Scientist: What makes this site a hard chemical problem?

Colleague: The target, an SMI1/KNR4 family protein, offers a greasy patch of aromatic rings and prolines, but acidic loops and a few basic side chains crowd its edges. A binder has to bury the grease while satisfying the charges. Our starting point is a nanobody, numbered here sequentially along its chain. All structures and binding effects discussed here are computed, not measured, and may be wrong.

Scientist: These are the two sequences. The nanobody is the first template, and any variant that beats it takes its place.

Target: MGGDCWTHTGPYEPDLAAAFRRAQEEQLSEDDHGFPGRTVEELWRDPDWHEYVFTGGTATVLDQPEMIDATDSDDGPFMRPLTDEEIRAWAPDGRPAHADWDAALDSGRLDFPSRSQGRCTVLYADGEPALIGYWGVTSD
Starting nanobody: EVQLVESGGGLVQAGGSLRLSCAASGSISSILEMGWYRQAPGKQRVVVASILGRSLIYYSNSVKGRFTISRDNAKNTVYLQMNSLKPEDTAVYYCWLLDFDLTDYWGQGTQVTVSS

Predicted structure:
């Protein structure tokens, strides 16, 4: 029984960790998953939220508690931006458009991560950063 | 399995400081959270401080501003710097680790005694 793959796009900000937190807050405002009145930080301190996410997941950016550095070792349930090397493996100019990202995921040239993990990358329009693409796999 | 080894407890006068450490060893999968609980005589074990992920830190209100939790991810070690200790901090302090499978592990505990 595998996890569910998901994707999401959100607005670009130069501070990717801040962009991620805002994407989480927006998602929580749209669907609180039965945890009303909580901030994202409060959710992640709630053991019931741990169980909800790690026995099923939301299939959204809410599934990771925190963004880590692109170069950190990738052994936990975190949102990690791709390194430049990882981006260039499927987007040789290092500036993928939204359509390039969609195609890379569909073809398998860009992999989904392990269960509970998330990834993100900046997506470009007309040579400028425009969006952040997020993707991941639920725990089940 | 995972083993947690605490050190650094002891007897200290009020206003003093202690530093606890806890090293995790064994078959460690991904760590979701590490931290410290304490249990005073006749009381329930309660959370003192924890780190979820790499940097999401929690402190109970009774220790906020006096205790500092930190983690060395390379060594799977968590520390608790305890400053401005009060007699009310007297307890057995337990290291705690929650892994990705939501299995938790506990140390054997280290006694902290704060005298007036």
């Amino acid at each position: 029984m595998g996890g569910d793959c998901w994707t999401h796009t959100g607005p670009y900000e130069p501070d990717l960790a801040a962009a991620f937190r805002r994407a989480q807050e927006e998602q929580l405002s749209e669907d609180d998953h039965g945890f009303p009145g909580r901030t994202v930080e409060e959710l992640w301190r709630d053991p019931d939220w741990h169980e909800y996410v790690f026995t099923g997941g939301t299939a959204t950016v809410l599934d990771q508690p925190e963004m880590i550095d692109a170069t950190d070792s990738d052994d936990g349930p975190f949102m990690r931006p791709l390194t430049d090397e990882e981006i260039r493996a499927w987007a040789p100019d290092g500036r993928p458009a939204h359509a390039d990202w969609d195609a890379a995921l569909d073809s398998g040239r860009l992999d989904f991560p392990s269960r509970s993990q998330g990834r993100c990358t900046v997506l470009y329009a007309d040579g400028e950063p425009a969006l952040i693409g997020y993707w991941g796999v639920t725990s089940d | 399995e995972v083993q947690l080894v605490e050190s650094g407890g002891g007897l200290v006068q009020a206003g003093g400081s202690l530093r606890l450490s806890c090293a995790a060893s064994g078959s460690i999968s991904s760590i979701l959270e590490m931290g410290w609980y304490r249990q005073a005589p006749g009381k329930q074990r309660v959370v003192v401080a924890s780190i979820l992920g790499r940097s999401l830190i929690y402190y109970s209100n009774s220790v906020k501003g006096r205790f500092t939790i930190s983690r060395d991810n390379a060594k799977n070690t968590v520390y608790l710097q305890m400053n401005s200790l009060k007699p009310e901090d007297t307890a057995v302090y337990y290291c705690w680790l929650l892994d990705f499978d939501l299995t938790d592990y506990w140390g054997q505990g280290t006694q902290v005694t704060v005298s007036s």

Scientist: The first variant puts tyrosine in place of Arg54 and arginine in place of Tyr58, both in CDR2. Arg54 forms a salt bridge with target Asp75 and lies against Phe78; Tyr58 rests on target Arg45. What happens?

Colleague: The pair is predicted to improve binding, so both substitutions enter the template. Tyr54 gives up the salt bridge but reaches Ile68, Asp74 and Phe78, with a hydrogen bond to Asp74. Arg58 sits near Arg45, a like charge that seems unlikely to help. My inference is that the tyrosine ring suits this mixed greasy and polar spot, though the two changes are not separated.

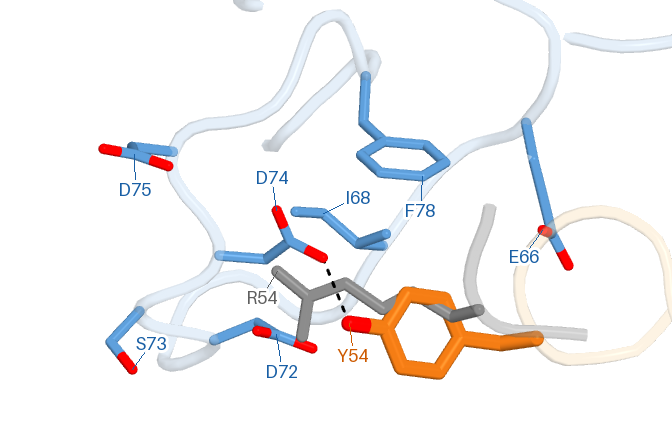
Tyrosine in place of Arg54, near target residues Glu66, Ile68, Asp74, Asp75 and Phe78; the old side chain is gray, the new one orange and the target's residues blue. Each close-up shows one of several predicted models, with close polar atoms joined by dashes; only those that persist from model to model count as bonds in the text.

Scientist: Next, isoleucine in place of both Leu56 in CDR2 and Phe100 in CDR3. The Leu56 backbone hydrogen-bonds Arg45, and Phe100 covers Phe54, Pro65, Pro77 and Phe78.

Colleague: This variant underperforms the template in silico, and neither substitution is kept. Ile56 touches Pro65 without the backbone bond, while Ile100 keeps only Phe54 and Pro77. The smaller side chain at 100 probably covers less grease, but the double change can't assign blame.

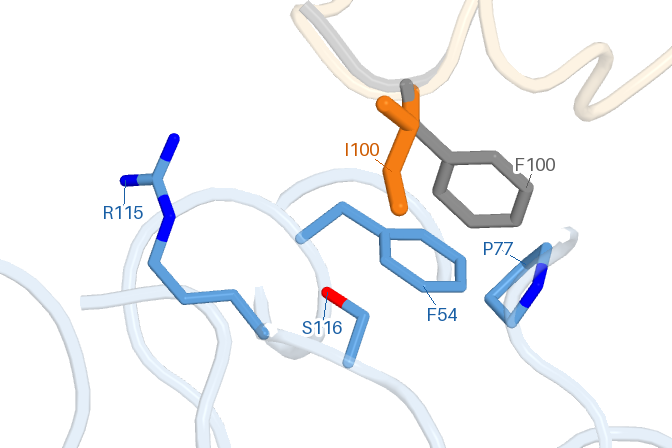
Isoleucine in place of Phe100, with the old binder laid onto the new pose, near target residues Phe54, Pro77, Arg115 and Ser116.

Scientist: What about three CDR2 substitutions together: valine in place of Leu52, isoleucine in place of Leu56, and aspartate in place of Arg58? Leu52 touches Trp44 and Arg45, the Leu56 backbone bonds Arg45, and Arg58 crowds that same arginine.

Colleague: Computed binding goes up, and all three join the template. Val52 keeps Trp44, Ile56 now lies against Trp44, Arg45 and Pro65, and Asp58 still rests on Arg45. Two polar links to Arg45, from the binder's Glu33 and Ser50, disappear. Replacing a like charge with an opposite one beside Arg45 is a plausible reason for the gain, but the three changes share the credit.

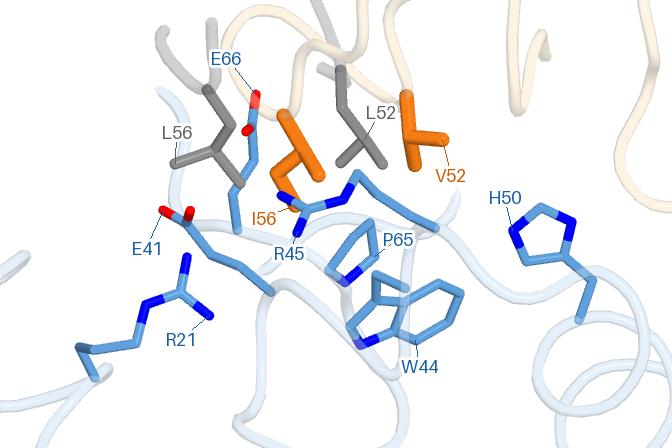
Isoleucine in place of Leu56 and valine in place of Leu52, near target residues Trp44, Arg45, His50, Pro65 and Glu66.

Scientist: Now CDR3: asparagine in place of Phe100 and threonine in place of Leu102. Phe100 covers Phe54 and Pro77; Leu102 sits on His50 and Glu51.

Colleague: Binding is predicted to be much worse, so the template stands. The model no longer settles on a trustworthy placement, which leaves no new contacts to interpret. Swapping two greasy side chains for smaller, polar ones likely weakens the hold on the patch.

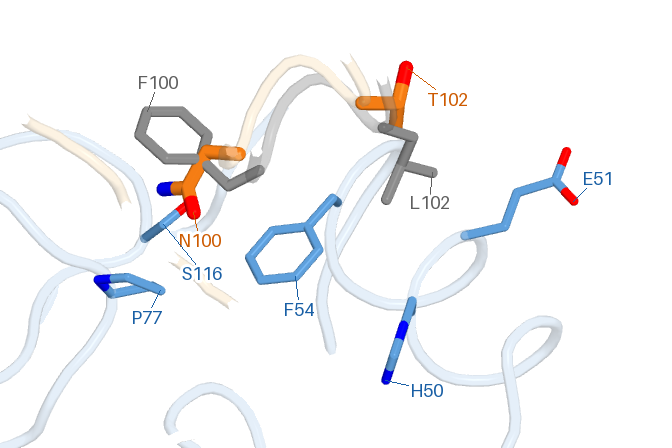
Asparagine in place of Phe100 and threonine in place of Leu102, near target residues His50, Glu51, Phe54 and Pro77.

Scientist: The next variant has threonine in place of Ser29, isoleucine in place of Glu33, and arginine in place of Gly53. All three old residues make only marginal contact: Ser29 with Asp75 and Gly76, Glu33 with His50, Gly53 with Glu66 and Phe78.

Colleague: The modelled interaction gets weaker, and none is kept. Arg53 does form salt bridges with Asp72 and Asp74 and touches Phe78, but Tyr54 loses its contacts with Asp74 and Phe78. Thr29 and Ile33 remain marginal. Perhaps the bulky arginine takes over ground the tyrosine was using, so the new charge pairs bring no net benefit.

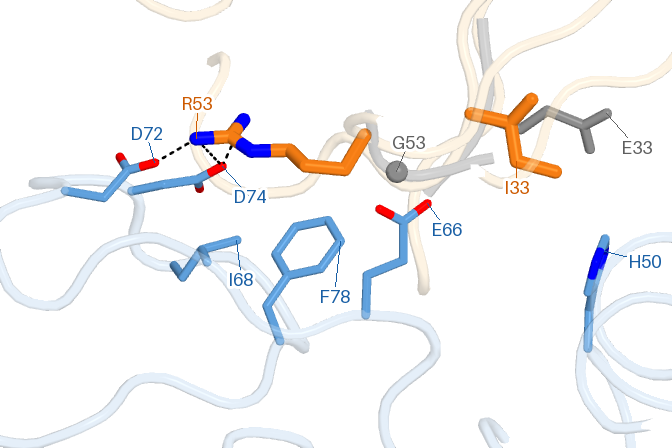
Arginine in place of Gly53 and isoleucine in place of Glu33, near target residues His50, Glu66, Asp72, Asp74 and Phe78.

Scientist: Consider threonine in place of Ile57 in CDR2 with lysine in place of Leu98 in CDR3. Ile57 grazes Arg45, and Leu98 grazes His50.

Colleague: That variant outperforms the template in silico, and both substitutions are carried forward. The Thr57 backbone now hydrogen-bonds Arg45, and Lys98 hydrogen-bonds His50. Some contacts go, including a salt bridge from the binder's Arg71 to Asp74. A likely reading is that polar side chains suit this rim better than greasy ones that bury little, though the pair is not separated.

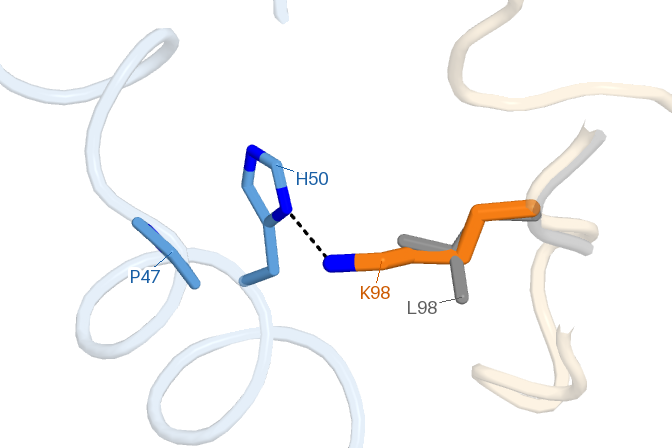
Lysine in place of Leu98, near target residues Pro47 and His50.

Scientist: Isoleucine in place of Phe100 again, this time alone. The phenylalanine touches Phe54, Pro77 and Phe78.

Colleague: On this template it is predicted to bind better, and Ile100 stays. It holds Phe54 and Pro77 and lets go of Phe78, while Ser30 shifts to the backbone of Asp75 and to Gly76, and Val52 gains Pro65. The smaller side chain may let its neighbors sit closer. The earlier loss came with Ile56 on a different template, so the value of this substitution may depend on its surroundings.

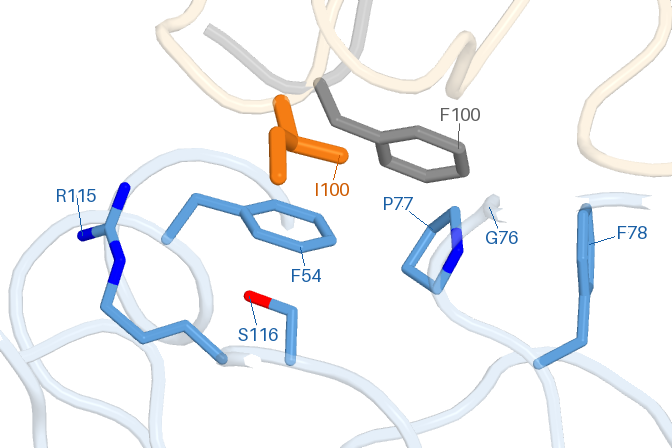
Isoleucine in place of Phe100, near target residues Phe54, Gly76, Pro77 and Phe78.

Scientist: And proline in place of Ile100, which sits on Phe54 and Pro77?

Colleague: Computed binding is essentially unchanged, so the template keeps its isoleucine. Pro100 makes the same two contacts, although Ser30 loses its hold on Asp75 and Gly76. Both side chains are compact and nonpolar, which probably explains the tie.

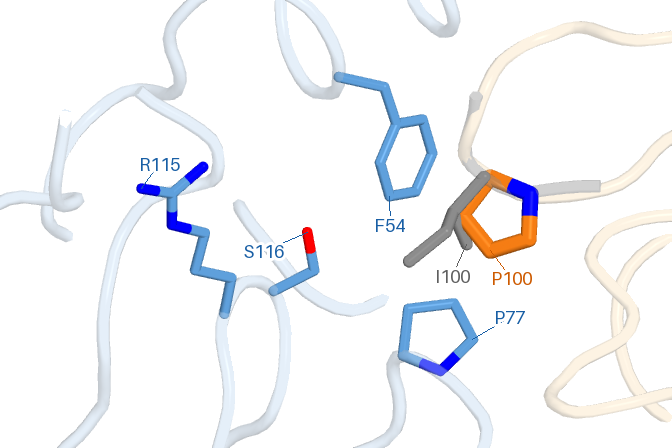
Proline in place of Ile100, near target residues Phe54, Pro77, Arg115 and Ser116.

Scientist: Next, histidine in place of Ser30 and arginine in place of Ser55. The Ser30 side chain bonds the backbone of Asp75 and touches Gly76; Ser55 bonds Glu66 through both backbone and side chain.

Colleague: No real change is predicted, and neither is adopted. His30 has no lasting contact, and Arg55 keeps only the backbone bond to Glu66. The contacts don't explain why so much can be lost at no cost; the arginine's charge near acidic residues might compensate.

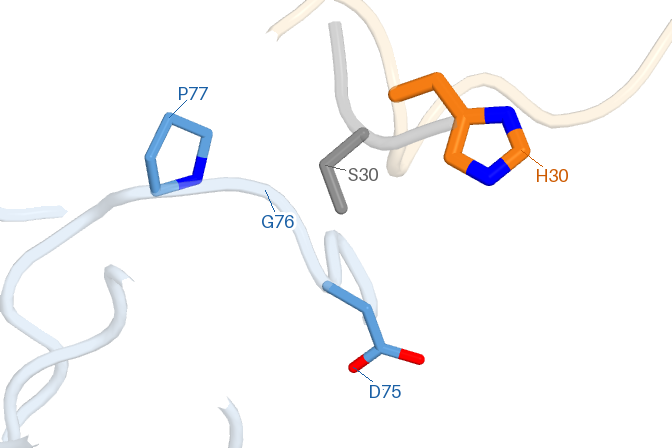
Histidine in place of Ser30, near target residues Asp75, Gly76 and Pro77.

Scientist: Then aspartate in place of Leu32 in CDR1, with threonine in place of Ser55. Leu32 nestles against Trp44, His50 and Phe54, and Ser55 has its two bonds to Glu66.

Colleague: This one is predicted to impair binding, and the template is unchanged. Asp32 gains a hydrogen bond to His50 but loses Trp44, and Lys98 loses its own bond to His50. Thr55 keeps both bonds to Glu66, so suspicion falls on position 32, where a charge probably fits poorly among aromatic rings.

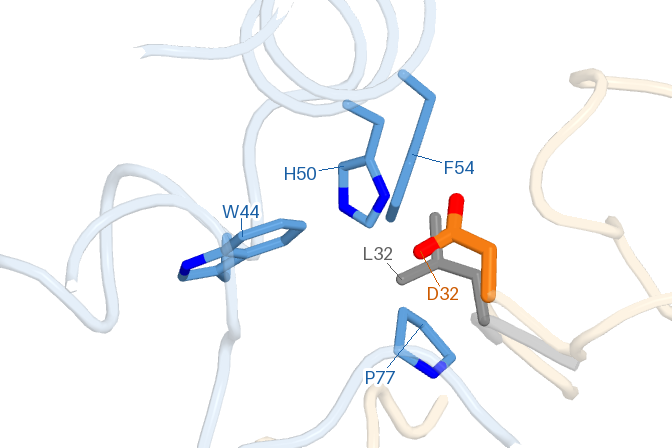
Aspartate in place of Leu32, near target residues Trp44, His50, Phe54 and Pro77.

Scientist: Two peripheral positions now: aspartate in place of Ile31 and leucine in place of Gly53. Ile31 skims Pro77 and Phe78; Gly53 skims Glu66 and Phe78.

Colleague: Computed binding goes down sharply, and both are dropped. No reliable placement emerges, and such slight old contacts don't explain so large a loss. One possibility is that Asp31 adds negative charge beside an already acidic loop, but Leu53 could matter as much.

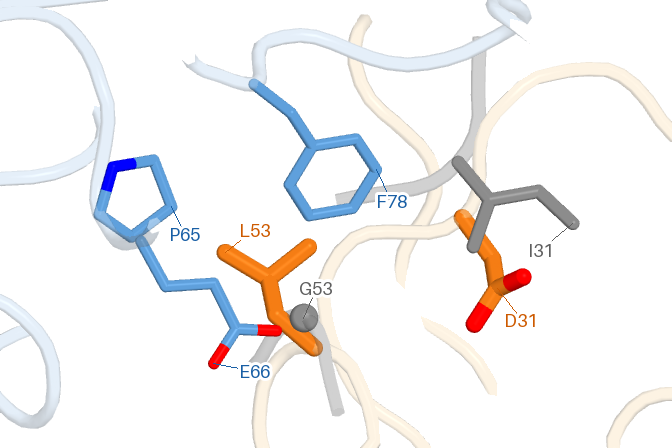
Leucine in place of Gly53 and aspartate in place of Ile31, near target residues Pro65, Glu66 and Phe78.

Scientist: Staying in CDR1, try lysine in place of Ser30 and proline in place of Leu32. Ser30 holds the Asp75 backbone and Gly76, and Leu32 covers Trp44, His50 and Phe54.

Colleague: Binding is predicted to be far worse, so the template remains. The whole pose shifts: Lys30 lies along Phe54 and Pro77, Pro32 finds no lasting partner, and the Lys98 bond to His50 is lost. Losing leucine's greasy cover is a likely contributor, though Lys30 arrives at the same time.

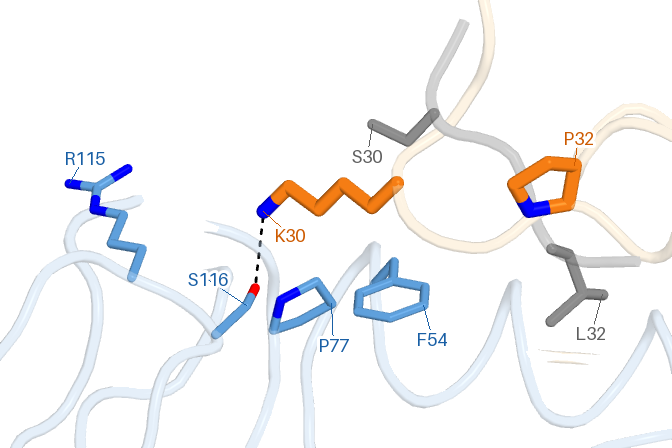
Lysine in place of Ser30 and proline in place of Leu32, with the old binder laid onto the new pose, near target residues Phe54, Pro77, Arg115 and Ser116.

Scientist: What of valine in place of Ile56 and aspartate in place of Leu102? Ile56 touches Trp44 and Pro65; Leu102 touches His50, Glu51 and Phe54.

Colleague: The variant greatly underperforms the template in silico, and neither is kept. The model offers no dependable contacts. Asp102 would place a negative charge near Glu51 and remove grease from Phe54, which seems the likelier problem than trimming isoleucine to valine, but the pair leaves that unproven.

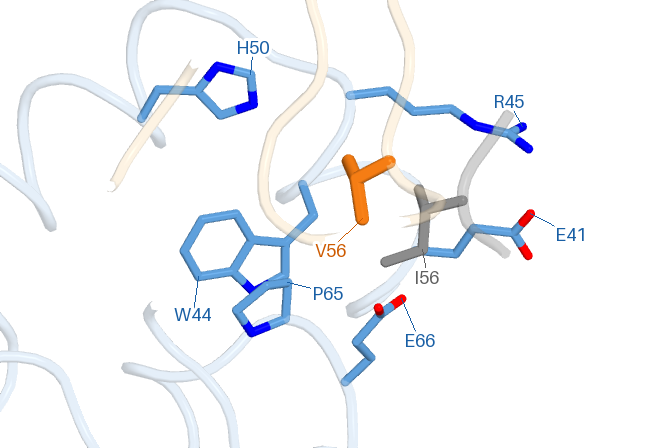
Valine in place of Ile56, near target residues Trp44, Arg45, His50, Pro65 and Glu66.

Scientist: Now larger side chains: methionine in place of Val52 and tryptophan in place of Ile100. Val52 sits on Trp44 and Pro65, Ile100 on Phe54 and Pro77.

Colleague: The modelled interaction gets much weaker, and the template holds. Met52 trades Pro65 for His50. Trp100 keeps Pro77 but leaves Phe54 for Arg115 and Ser116, and Lys98 loses His50 again. Tryptophan is probably too bulky for the spot isoleucine fills, though Met52 may contribute.

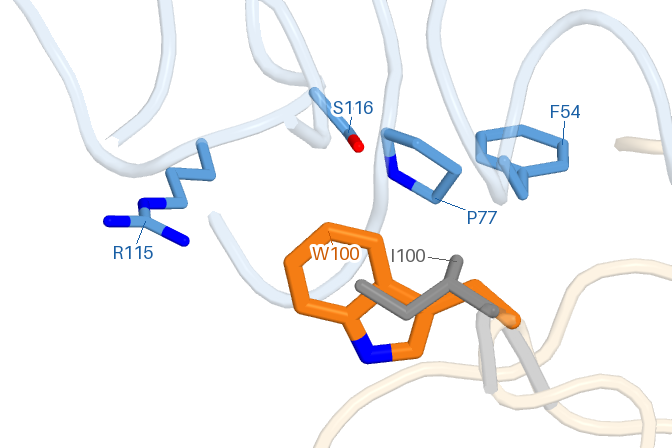
Tryptophan in place of Ile100, near target residues Phe54, Pro77, Arg115 and Ser116.

Scientist: And lysine in place of Leu32 with valine in place of Ile100? The leucine covers Trp44, His50 and Phe54, the isoleucine Phe54 and Pro77.

Colleague: It is predicted to bind far worse, and neither is adopted. Again no trustworthy placement appears. Valine is a mild change, so a charged lysine in a greasy pocket is the likelier cause, but this pair can't settle it.

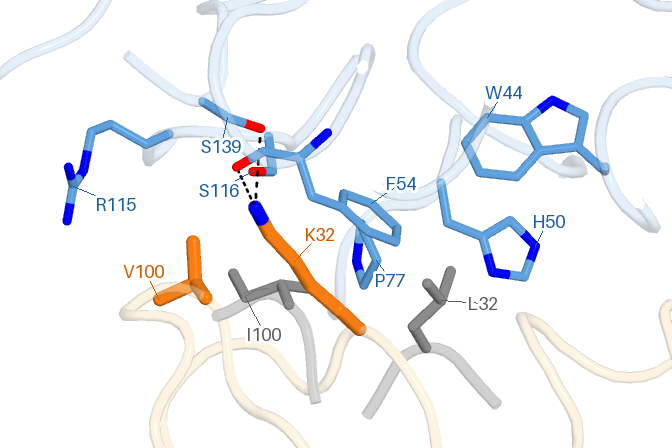
Lysine in place of Leu32 and valine in place of Ile100, near target residues Trp44, His50, Phe54 and Pro77.

Scientist: So which design comes out best?

Colleague: The template after isoleucine replaces Phe100. It carries Val52, Tyr54, Ile56, Thr57, Asp58, Lys98 and Ile100, and is predicted to bind far better than the starting nanobody.

Best design: EVQLVESGGGLVQAGGSLRLSCAASGSISSILEMGWYRQAPGKQRVVVASIVGYSITDYSNSVKGRFTISRDNAKNTVYLQMNSLKPEDTAVYYCWLKDIDLTDYWGQGTQVTVSS

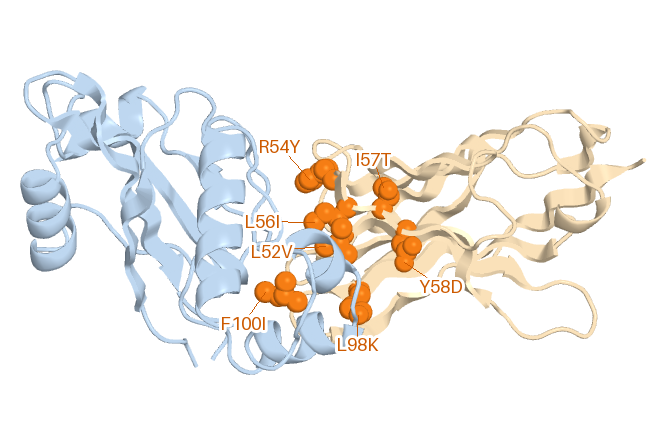
The whole final complex, with the target in pale blue, the binder in pale orange and the side chains that differ from the start as orange spheres.

Scientist: What does this target want from a binder?

Colleague: The predictions favor a greasy center. Leu32 and Leu102 cover His50 and Phe54, and every variant that replaces either with a polar or charged residue, or Leu32 with proline, loses, always alongside another change. Position 100 favors a compact nonpolar side chain on Phe54 and Pro77: isoleucine and proline tie, while asparagine and tryptophan appear only in losing pairs. Val52 and Ile56 add branched, greasy contacts to Trp44 and Pro65.

Scientist: And around the edge?

Colleague: There, polarity matched to the partner is favored: Tyr54 against Ile68, Asp74 and Phe78, Asp58 beside Arg45, and Lys98 bonding His50. Each arrived with other substitutions, so their separate worth is uncertain. Ser30 and Ser55 make hydrogen bonds, yet the predictions tolerate histidine and arginine there together. What to avoid is charge in the greasy center, excess bulk at position 100, and, more tentatively, any side chain at Gly53: both the arginine and the leucine variants lose, even though the arginine gains salt bridges. A new contact is worth having only if it doesn't cost the neighbors theirs.